# Substitutions in a minibinder against an anti-sigma factor antagonist

The surface covered by this binder is a mostly helical face of an anti-sigma factor antagonist from Gammaproteobacteria. Leucines, a valine and a phenylalanine lie there beside small serines and a glycine, with charged side chains around them. All structures and outcomes described here were computed, and none was checked by experiment.

Target sequence: MSVSQNVSFDGKRVQINISGRFDYKVSKDFRDAYRHIPGREGIAYHVDLKEVDFMDSSALGMLLLLREHAKCRGGDVVIEHPSETIDKILKVANFEQLFEIDYSTAGRTGTTI

The starting design was a minibinder of 63 residues in three helices: SIPALQKEMMGVLKKVMAVFDKGLDSPEGEKDEPKVMQQMEAEDDVLEKEFMVILKKIEKLMN

This is the structural model for those sequences.
Amino acid sequence: MSVSQNVSFDGKRVQINISGRFDYKVSKDFRDAYRHIPGREGIAYHVDLKEVDFMDSSALGMLLLLREHAKCRGGDVVIEHPSETIDKILKVANFEQLFEIDYSTAGRTGTTI
Amino acid sequence: SIPALQKEMMGVLKKVMAVFDKGLDSPEGEKDEPKVMQQMEAEDDVLEKEFMVILKKIEKLMN
């Protein structure tokens, strides 16, 4: 399991990548990925779930905390590339009402448009 | 009903948020003090069980 973070050149996009299990054990690393970006308003946080194979209530809670953080600063949160299994959890929790979810396949398989 | 269960689930998730918010934002939590981390883990375990009960009810209704 791991959490990594990248900031775009213009500072307006923060990419948070999670691999393996997204559960309570990554809580500090996940929070540290977004709380140490000083002086930034209007940041779009992108949480890439492409490599996540497990998610629980702790993960959902962590996503909601990031959403509060972002919205208090005029930003937003986009969830990216959840697997079918993870997407079912997001749908059960009605997270489509709370987050933009990007299902684009540009980096996954050879899907023709 | 699924909307009512989803609202119940959100109630549990808000409690999960509070566990992490208080635990990680406290001076003791920022220093990884074992008592705070153990309390967070214990509270998280209880809430996960509640979450799973609701999740299974929704899944049963969705097939």
């Amino acid at each position: 399991m791991s959490v990594s973070q990248n900031v775009s050149f213009d500072g307006k996009r923060v990419q948070i990548n999670i691999s393996g299990r997204f559960d309570y054990k990554v809580s500090k690393d996940f929070r540290d990925a977004y709380r140490h970006i000083p002086g930034r308003e209007g940041i779009a946080y992108h949480v890439d779930l492409k490599e996540v194979d497990f998610m629980d209530s702790s993960a959902l809670g962590m996503l909601l905390l990031l959403r509060e953080h972002a919205k208090c600063r005029g930003g937003d949160v986009v969830i990216e590339h959840p697997s079918e299994t993870i997407d079912k959890i997001l749908k059960v929790a009605n997270f489509e009402q709370l987050f933009e979810i990007d299902y684009s396949t540009a980096g996954r398989t050879g899907t023709t448009i | 009903s699924i909307p009512a269960l989803q609202k119940e689930m959100m109630g549990v998730l808000k409690k999960v948020m509070a566990v992490f918010d208080k635990g990680l934002d406290s001076p003791e939590g920022e220093k990884d003090e074992p008592k705070v981390m153990q309390q967070m883990e214990a509270e998280d375990d209880v809430l996960e069980k509640e979450f799973m009960v609701i999740l299974k009810k929704i899944e049963k209704l969705m097939n």

Each trial was made on the best design so far, called the parent, and compared with it. Substitutions were carried forward only when they improved on the parent.

## Trial 1: Phe51 to Thr

Phe51, in the binder's third helix, rested against target Ser57 and Leu60. With threonine in its place, predicted affinity was lower. Thr51 touched Ser57 but no longer reached Leu60, and binder Val16 lost its contact with Ser57. Binder Glu59 gained a salt bridge to target Lys88, which apparently could not make up for the lost packing.

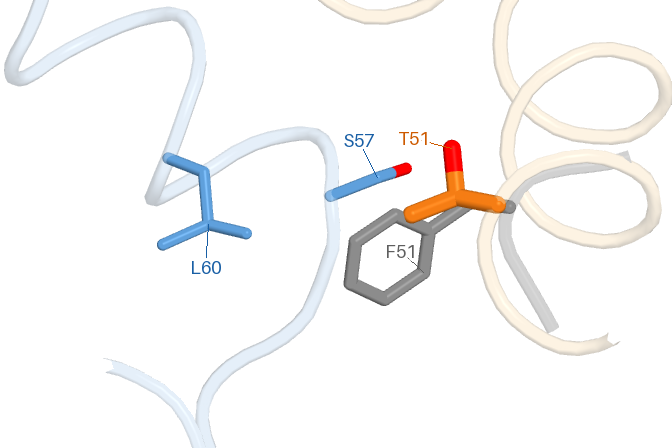
Phe51 to Thr, with the old side chain in gray, the new one in orange, and target Ser57 and Leu60 in blue. Each close-up shows one of several predicted models, with close polar atoms joined by dashes; the text follows the consensus of the predictions, so the two can differ.

## Trial 2: Leu55 to Met

One turn along the same helix, Leu55 touched target Val92. Changing it to methionine left predicted binding about the same. Met55 met the same valine, suggesting that either nonpolar chain could supply this contact.

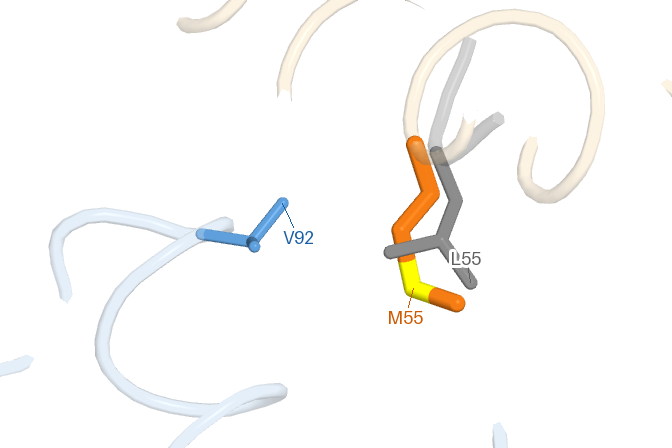
Leu55 to Met beside target Val92.

## Trial 3: Phe20 to Arg

Arginine replaced Phe20 of the binder's first helix, whose ring lay among target Tyr24, Ser27, Ser58 and Met62. The modelled interaction got weaker. Arg20 hydrogen-bonded to Ser27 and touched target Met62 and Leu65, but left Tyr24 and Ser58. Other losses included the hydrogen bond from binder Asp44 to Ser58. A charged group is costly to shield from water and probably suited this partly nonpolar site poorly.

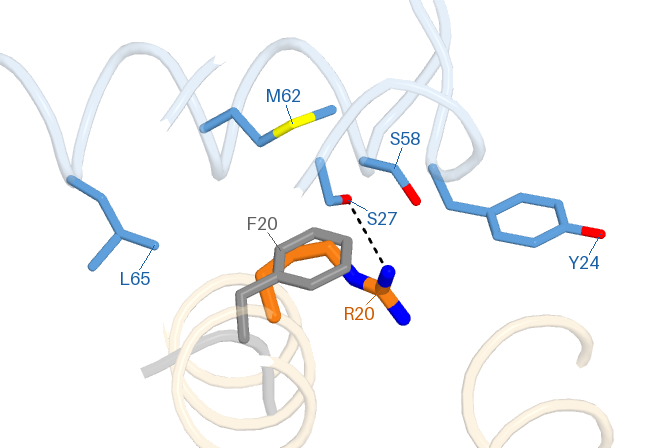
Phe20 to Arg among target Tyr24, Ser27, Ser58, Met62 and Leu65.

## Trial 4: Met9 to Phe and Asp25 to Trp

Two first-helix residues became aromatic together. Met9 had touched target Val92 and Ala93, and Asp25 had formed a salt bridge with target Arg31. The predicted effect was strongly negative.

Phe9 kept the methionine's partners. Trp25 lay against target Arg31, Met62 and Leu65, and its backbone hydrogen-bonded to Arg31, but the salt bridge was gone. Binder Leu24 also came away from target Ser27, Lys28 and Arg31. The bulky indole may have displaced its neighbor, though neither substitution was tested alone.

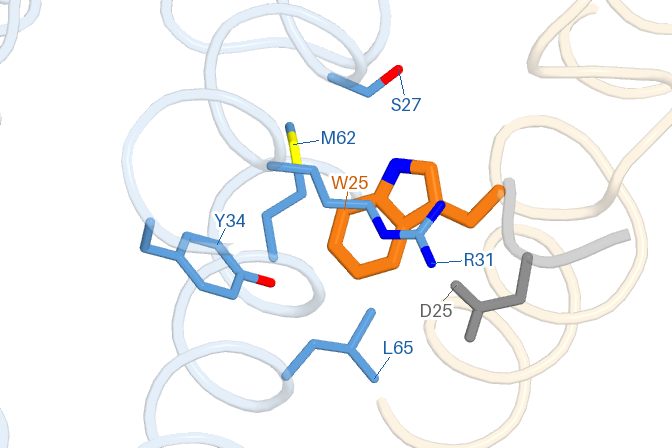
Asp25 to Trp with target Ser27, Arg31, Tyr34, Met62 and Leu65.

## Trial 5: Met10 to Tyr

Met10, in the first helix, leaned on target Leu64. Tyrosine here made no appreciable difference to predicted affinity. Its ring kept the leucine contact, and its hydroxyl found no steady partner on the target.

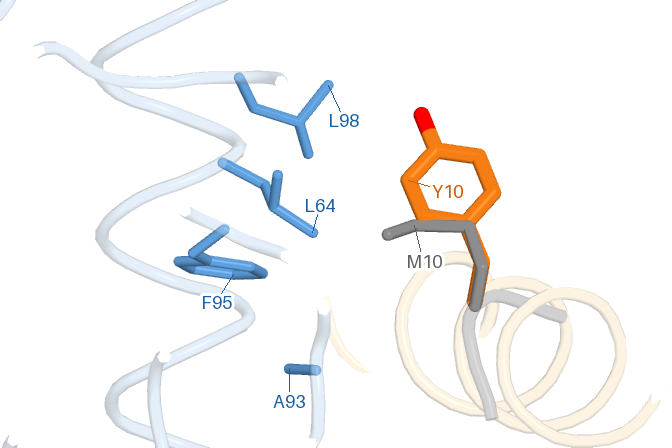
Met10 to Tyr near target Leu64, Ala93, Phe95 and Leu98.

## Trial 6: Asp32 to Pro and Phe51 to Ile

Proline replaced Asp32, a binder loop residue touching target Lys28, while isoleucine replaced Phe51 over target Ser57 and Leu60. The pair was predicted to impair binding severely. The variant could not be placed reliably on the target, so contacts offered no explanation. Proline restricts the backbone and isoleucine has less reach than phenylalanine, and either might have contributed.

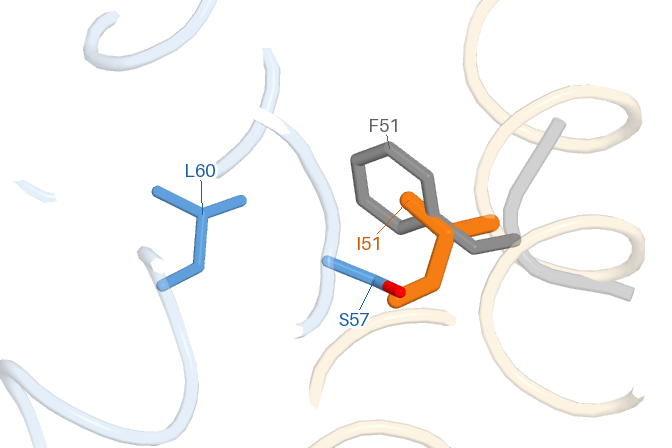
Phe51 to Ile, laid onto the parent's pose, with target Ser57 and Leu60.

## Trial 7: Phe51 to Met

The binder's Phe51 ring, against target Ser57 and Leu60, was next exchanged for flexible methionine. Predicted affinity fell. Like threonine, methionine kept Ser57 and lost Leu60, which suggests that this position needed a shape able to cover both.

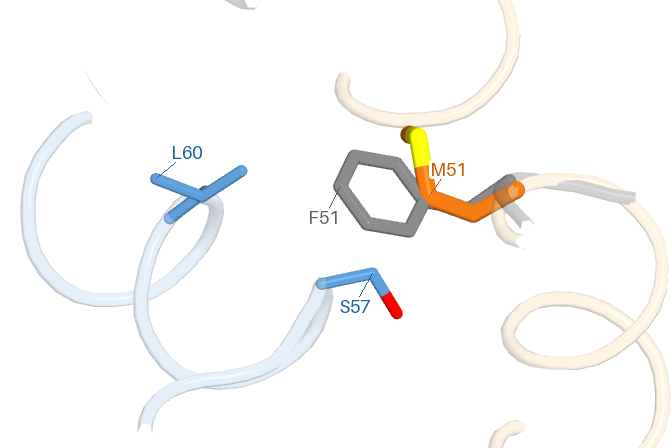
Phe51 to Met beside target Ser57 and Leu60.

## Trial 8: Ile58 to Trp

Ile58, late in the third helix, sat against target Val92. Substituting tryptophan had a negative predicted effect. Trp58 still touched the valine, but binder Gln6 lost its hydrogen bond to that residue's backbone, and binder Leu13 parted from target Phe95. The larger ring may have nudged the first helix out of position.

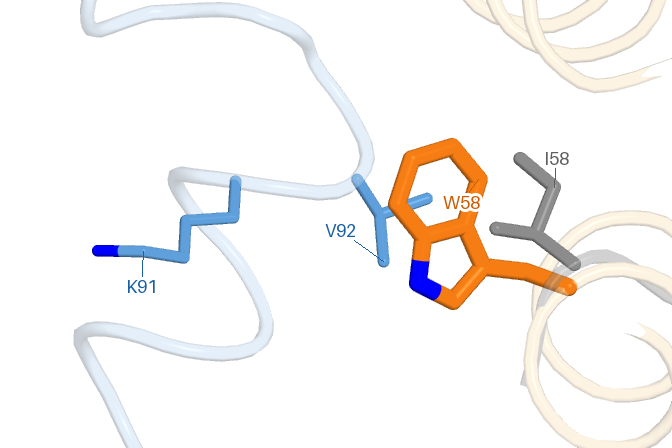
Ile58 to Trp near target Lys91 and Val92.

## Trial 9: Leu13 to Tyr

Midway along the first helix, Leu13 nestled among target Ser57, Leu60, Leu64 and Phe95. With tyrosine there, the modelled interaction got much weaker. Tyr13 kept the nonpolar partners but lost Ser57. Binder Gln6 and Met9 lost their contacts with target Val92, and binder Met17 left target Gly61. A longer side chain with a polar tip probably fitted this hollow badly and disturbed the helix on both sides.

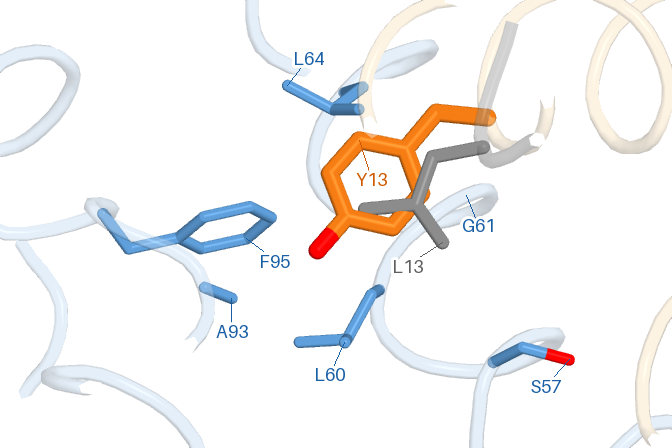
Leu13 to Tyr among target Ser57, Leu60, Gly61, Leu64, Ala93 and Phe95.

## Trial 10: Asp21 to Arg and Leu55 to Phe

This trial reversed the charge of first-helix Asp21, which formed a salt bridge with target Arg31, and enlarged binder Leu55, which touched target Val92. Predicted affinity was higher, and the variant became the parent.

Arg21 paired with target Glu68 instead. Phe55 kept Val92 and also reached target Ile89, as neither leucine nor methionine had, while binder Glu59 gained packing and a salt bridge with target Lys88. Both the new charge pairing and the broader nonpolar contact plausibly helped, but their shares could not be separated.

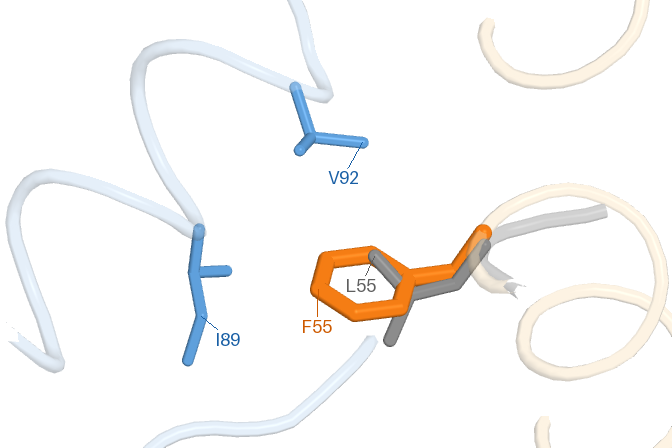
Leu55 to Phe beside target Ile89 and Val92.

## Trial 11: Phe20 to Leu

In the new parent, binder Phe20 still contacted target Tyr24, Ser27, Ser58 and Met62. The predicted effect of leucine was roughly neutral, so phenylalanine stayed. Leu20 settled against target Gly61, Met62 and Leu65, and binder Met17 gained contact with target Glu68. Given the earlier arginine result, nonpolar character seemed to matter more here than the ring itself.

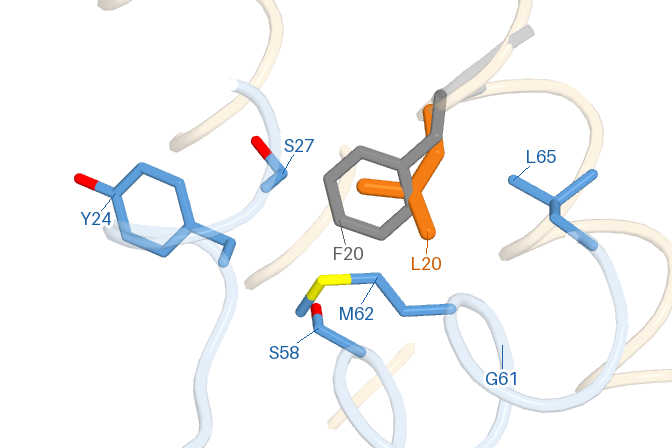
Phe20 to Leu among target Tyr24, Ser27, Ser58, Gly61, Met62 and Leu65.

## Trial 12: Glu41 to Met

Glu41, in the third helix, lay against target Tyr24 and hydrogen-bonded to it. With methionine, the modelled interaction was about as strong as before. Met41 kept the packing without the hydrogen bond, which may have been worth little in competition with water.

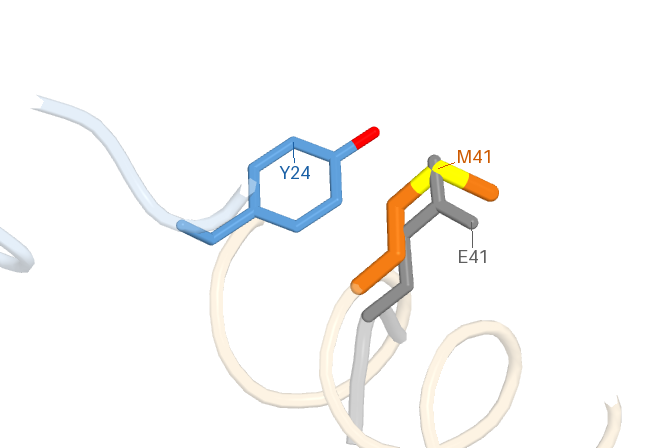
Glu41 to Met beside target Tyr24.

## Trial 13: Gly29 to Phe

Gly29, in the binder's second helix, had no consistent contact with the target. Phenylalanine here was predicted to improve binding, and it joined Arg21 and Phe55 in the parent.

The ring lay against target Lys28, while binder Asp32 left that lysine. Binder Phe20 also lost target Met62, and binder Glu30 lost its salt bridge to target Arg35. Covering the lysine's hydrocarbon stem may have outweighed these losses, and replacing glycine may also have steadied the helix.

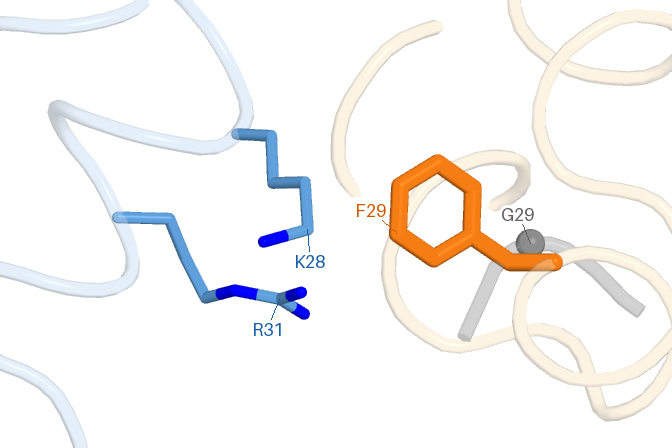
Gly29 to Phe near target Lys28 and Arg31.

## Trial 14: Met17 to Arg

Arginine replaced first-helix Met17, which covered target Gly61, Leu64 and Leu65. Predicted affinity hardly moved, and the parent was retained. Arg17 kept both leucines and formed a salt bridge with target Glu68. Among other shifts, binder Met10 gained target Phe95 and Leu98, while binder Asp25 lost its salt bridge to target Arg31. Gains and losses appeared to cancel.

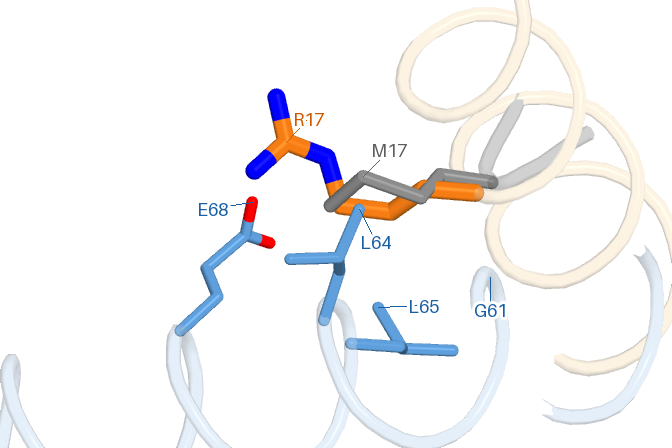
Met17 to Arg with target Gly61, Leu64, Leu65 and Glu68.

## Trial 15: Met17 to Tyr

The same methionine, over target Gly61, Leu64 and Leu65, was changed to tyrosine. This substitution was predicted to impair binding. Tyr17 kept Gly61 and Leu65 and hydrogen-bonded to target Glu68, but it left Leu64, as did binder Met10 and Leu13. The rigid ring probably could not follow the surface as methionine and arginine did, leaving that leucine poorly covered.

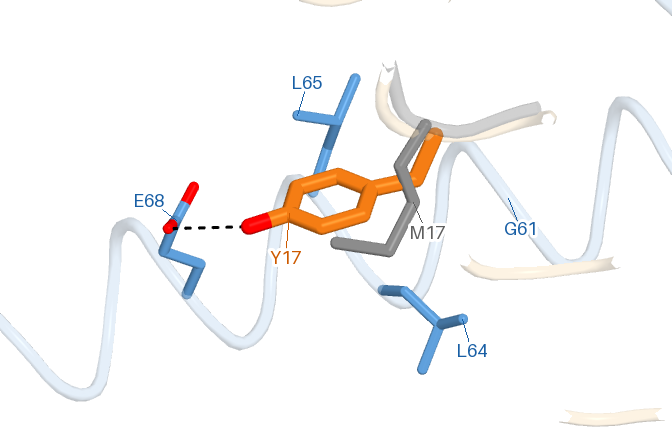
Met17 to Tyr with target Gly61, Leu64, Leu65 and Glu68.

## Trial 16: Phe29 to Tyr and Glu33 to Tyr

Binder Phe29 and Glu33, the latter at the start of the third helix, both touched target Lys28. When both became tyrosine, the modelled interaction got weaker. Each new ring still met the lysine, but binder Leu24 lost it. That loss had also occurred in the neutral Met17 to Arg trial, so the contacts did not clearly explain the result or single out either substitution.

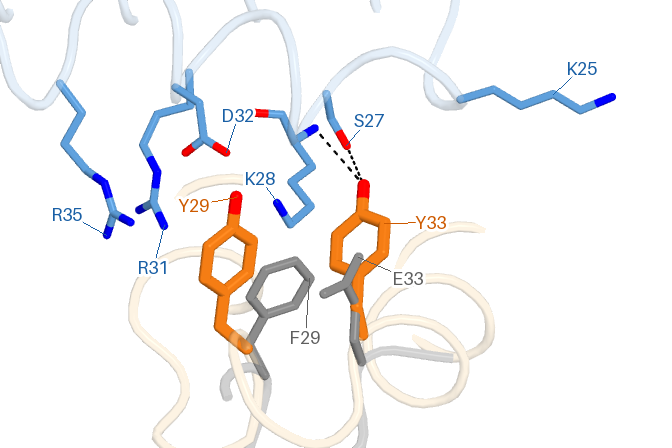
Phe29 to Tyr and Glu33 to Tyr near target Lys25, Ser27, Lys28, Arg31, Asp32 and Arg35.

## Trial 17: Gln6 to Arg and Glu48 to Gln

First-helix Gln6 hydrogen-bonded to the backbone of target Val92 and touched target Asn94. Third-helix Glu48 hydrogen-bonded to target Ser57, close to the like charge of target Asp56. Changing them to arginine and glutamine left predicted affinity essentially unchanged, and neither was kept.

Arg6 added a hydrogen bond to the backbone of target Lys91, and Gln48 held Ser57 without the charge repulsion, but binder Met9 lost Val92. These changes may have been individually small or may have offset one another.

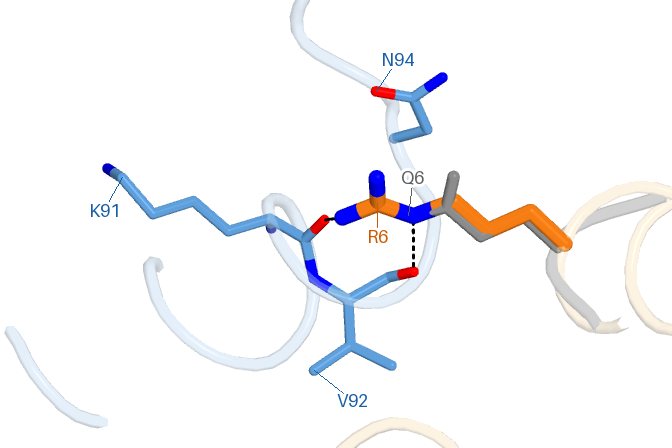
Gln6 to Arg beside target Lys91, Val92 and Asn94.

## The best design

The best design was the variant from trial 13, carrying Asp21 to Arg, Gly29 to Phe and Leu55 to Phe. Its predicted affinity was far higher than that of the start, and its interface was modelled with confidence.

Final sequence: SIPALQKEMMGVLKKVMAVFRKGLDSPEFEKDEPKVMQQMEAEDDVLEKEFMVIFKKIEKLMN

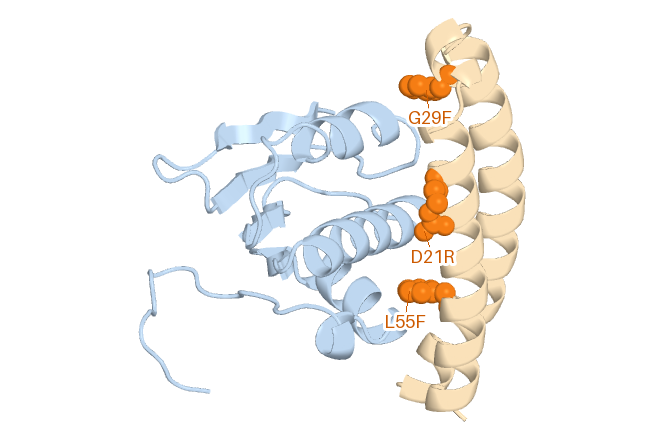
The final complex, with the target in pale blue, the binder in pale orange, and the side chains that differ from the start as orange spheres.

## What this target wants from a binder

The predictions favor a closely fitted nonpolar center: binder Leu13 among target Leu60, Leu64 and Phe95, and binder Phe51 across target Ser57 and Leu60. Beside it, they favor a long, flexible side chain at binder position 17, covering target Leu64 and Leu65, and a nonpolar one, phenylalanine or leucine, at position 20.

Around that center, they favor binder Phe29 against target Lys28, and the combination of binder Arg21 facing target Glu68 with binder Phe55 over target Ile89 and Val92. The best design also had hydrogen bonds from its Gln6, Asp44 and Glu48 to target Val92, Ser58 and Ser57, respectively, and salt bridges from its Asp25 and Glu59 to target Arg31 and Lys88. Binder positions 6, 10, 41 and 48 tolerated the alternatives tried.

On the binder, the predictions argue against tyrosine at 13 or 17, tryptophan at 58, arginine at 20 and smaller side chains at 51. They also disfavor Phe9 with Trp25, Pro32 with Ile51, and Tyr29 with Tyr33, each judged only as a pair. In these models, an added hydrogen bond or extra bulk tended not to pay when it disturbed packing in the center.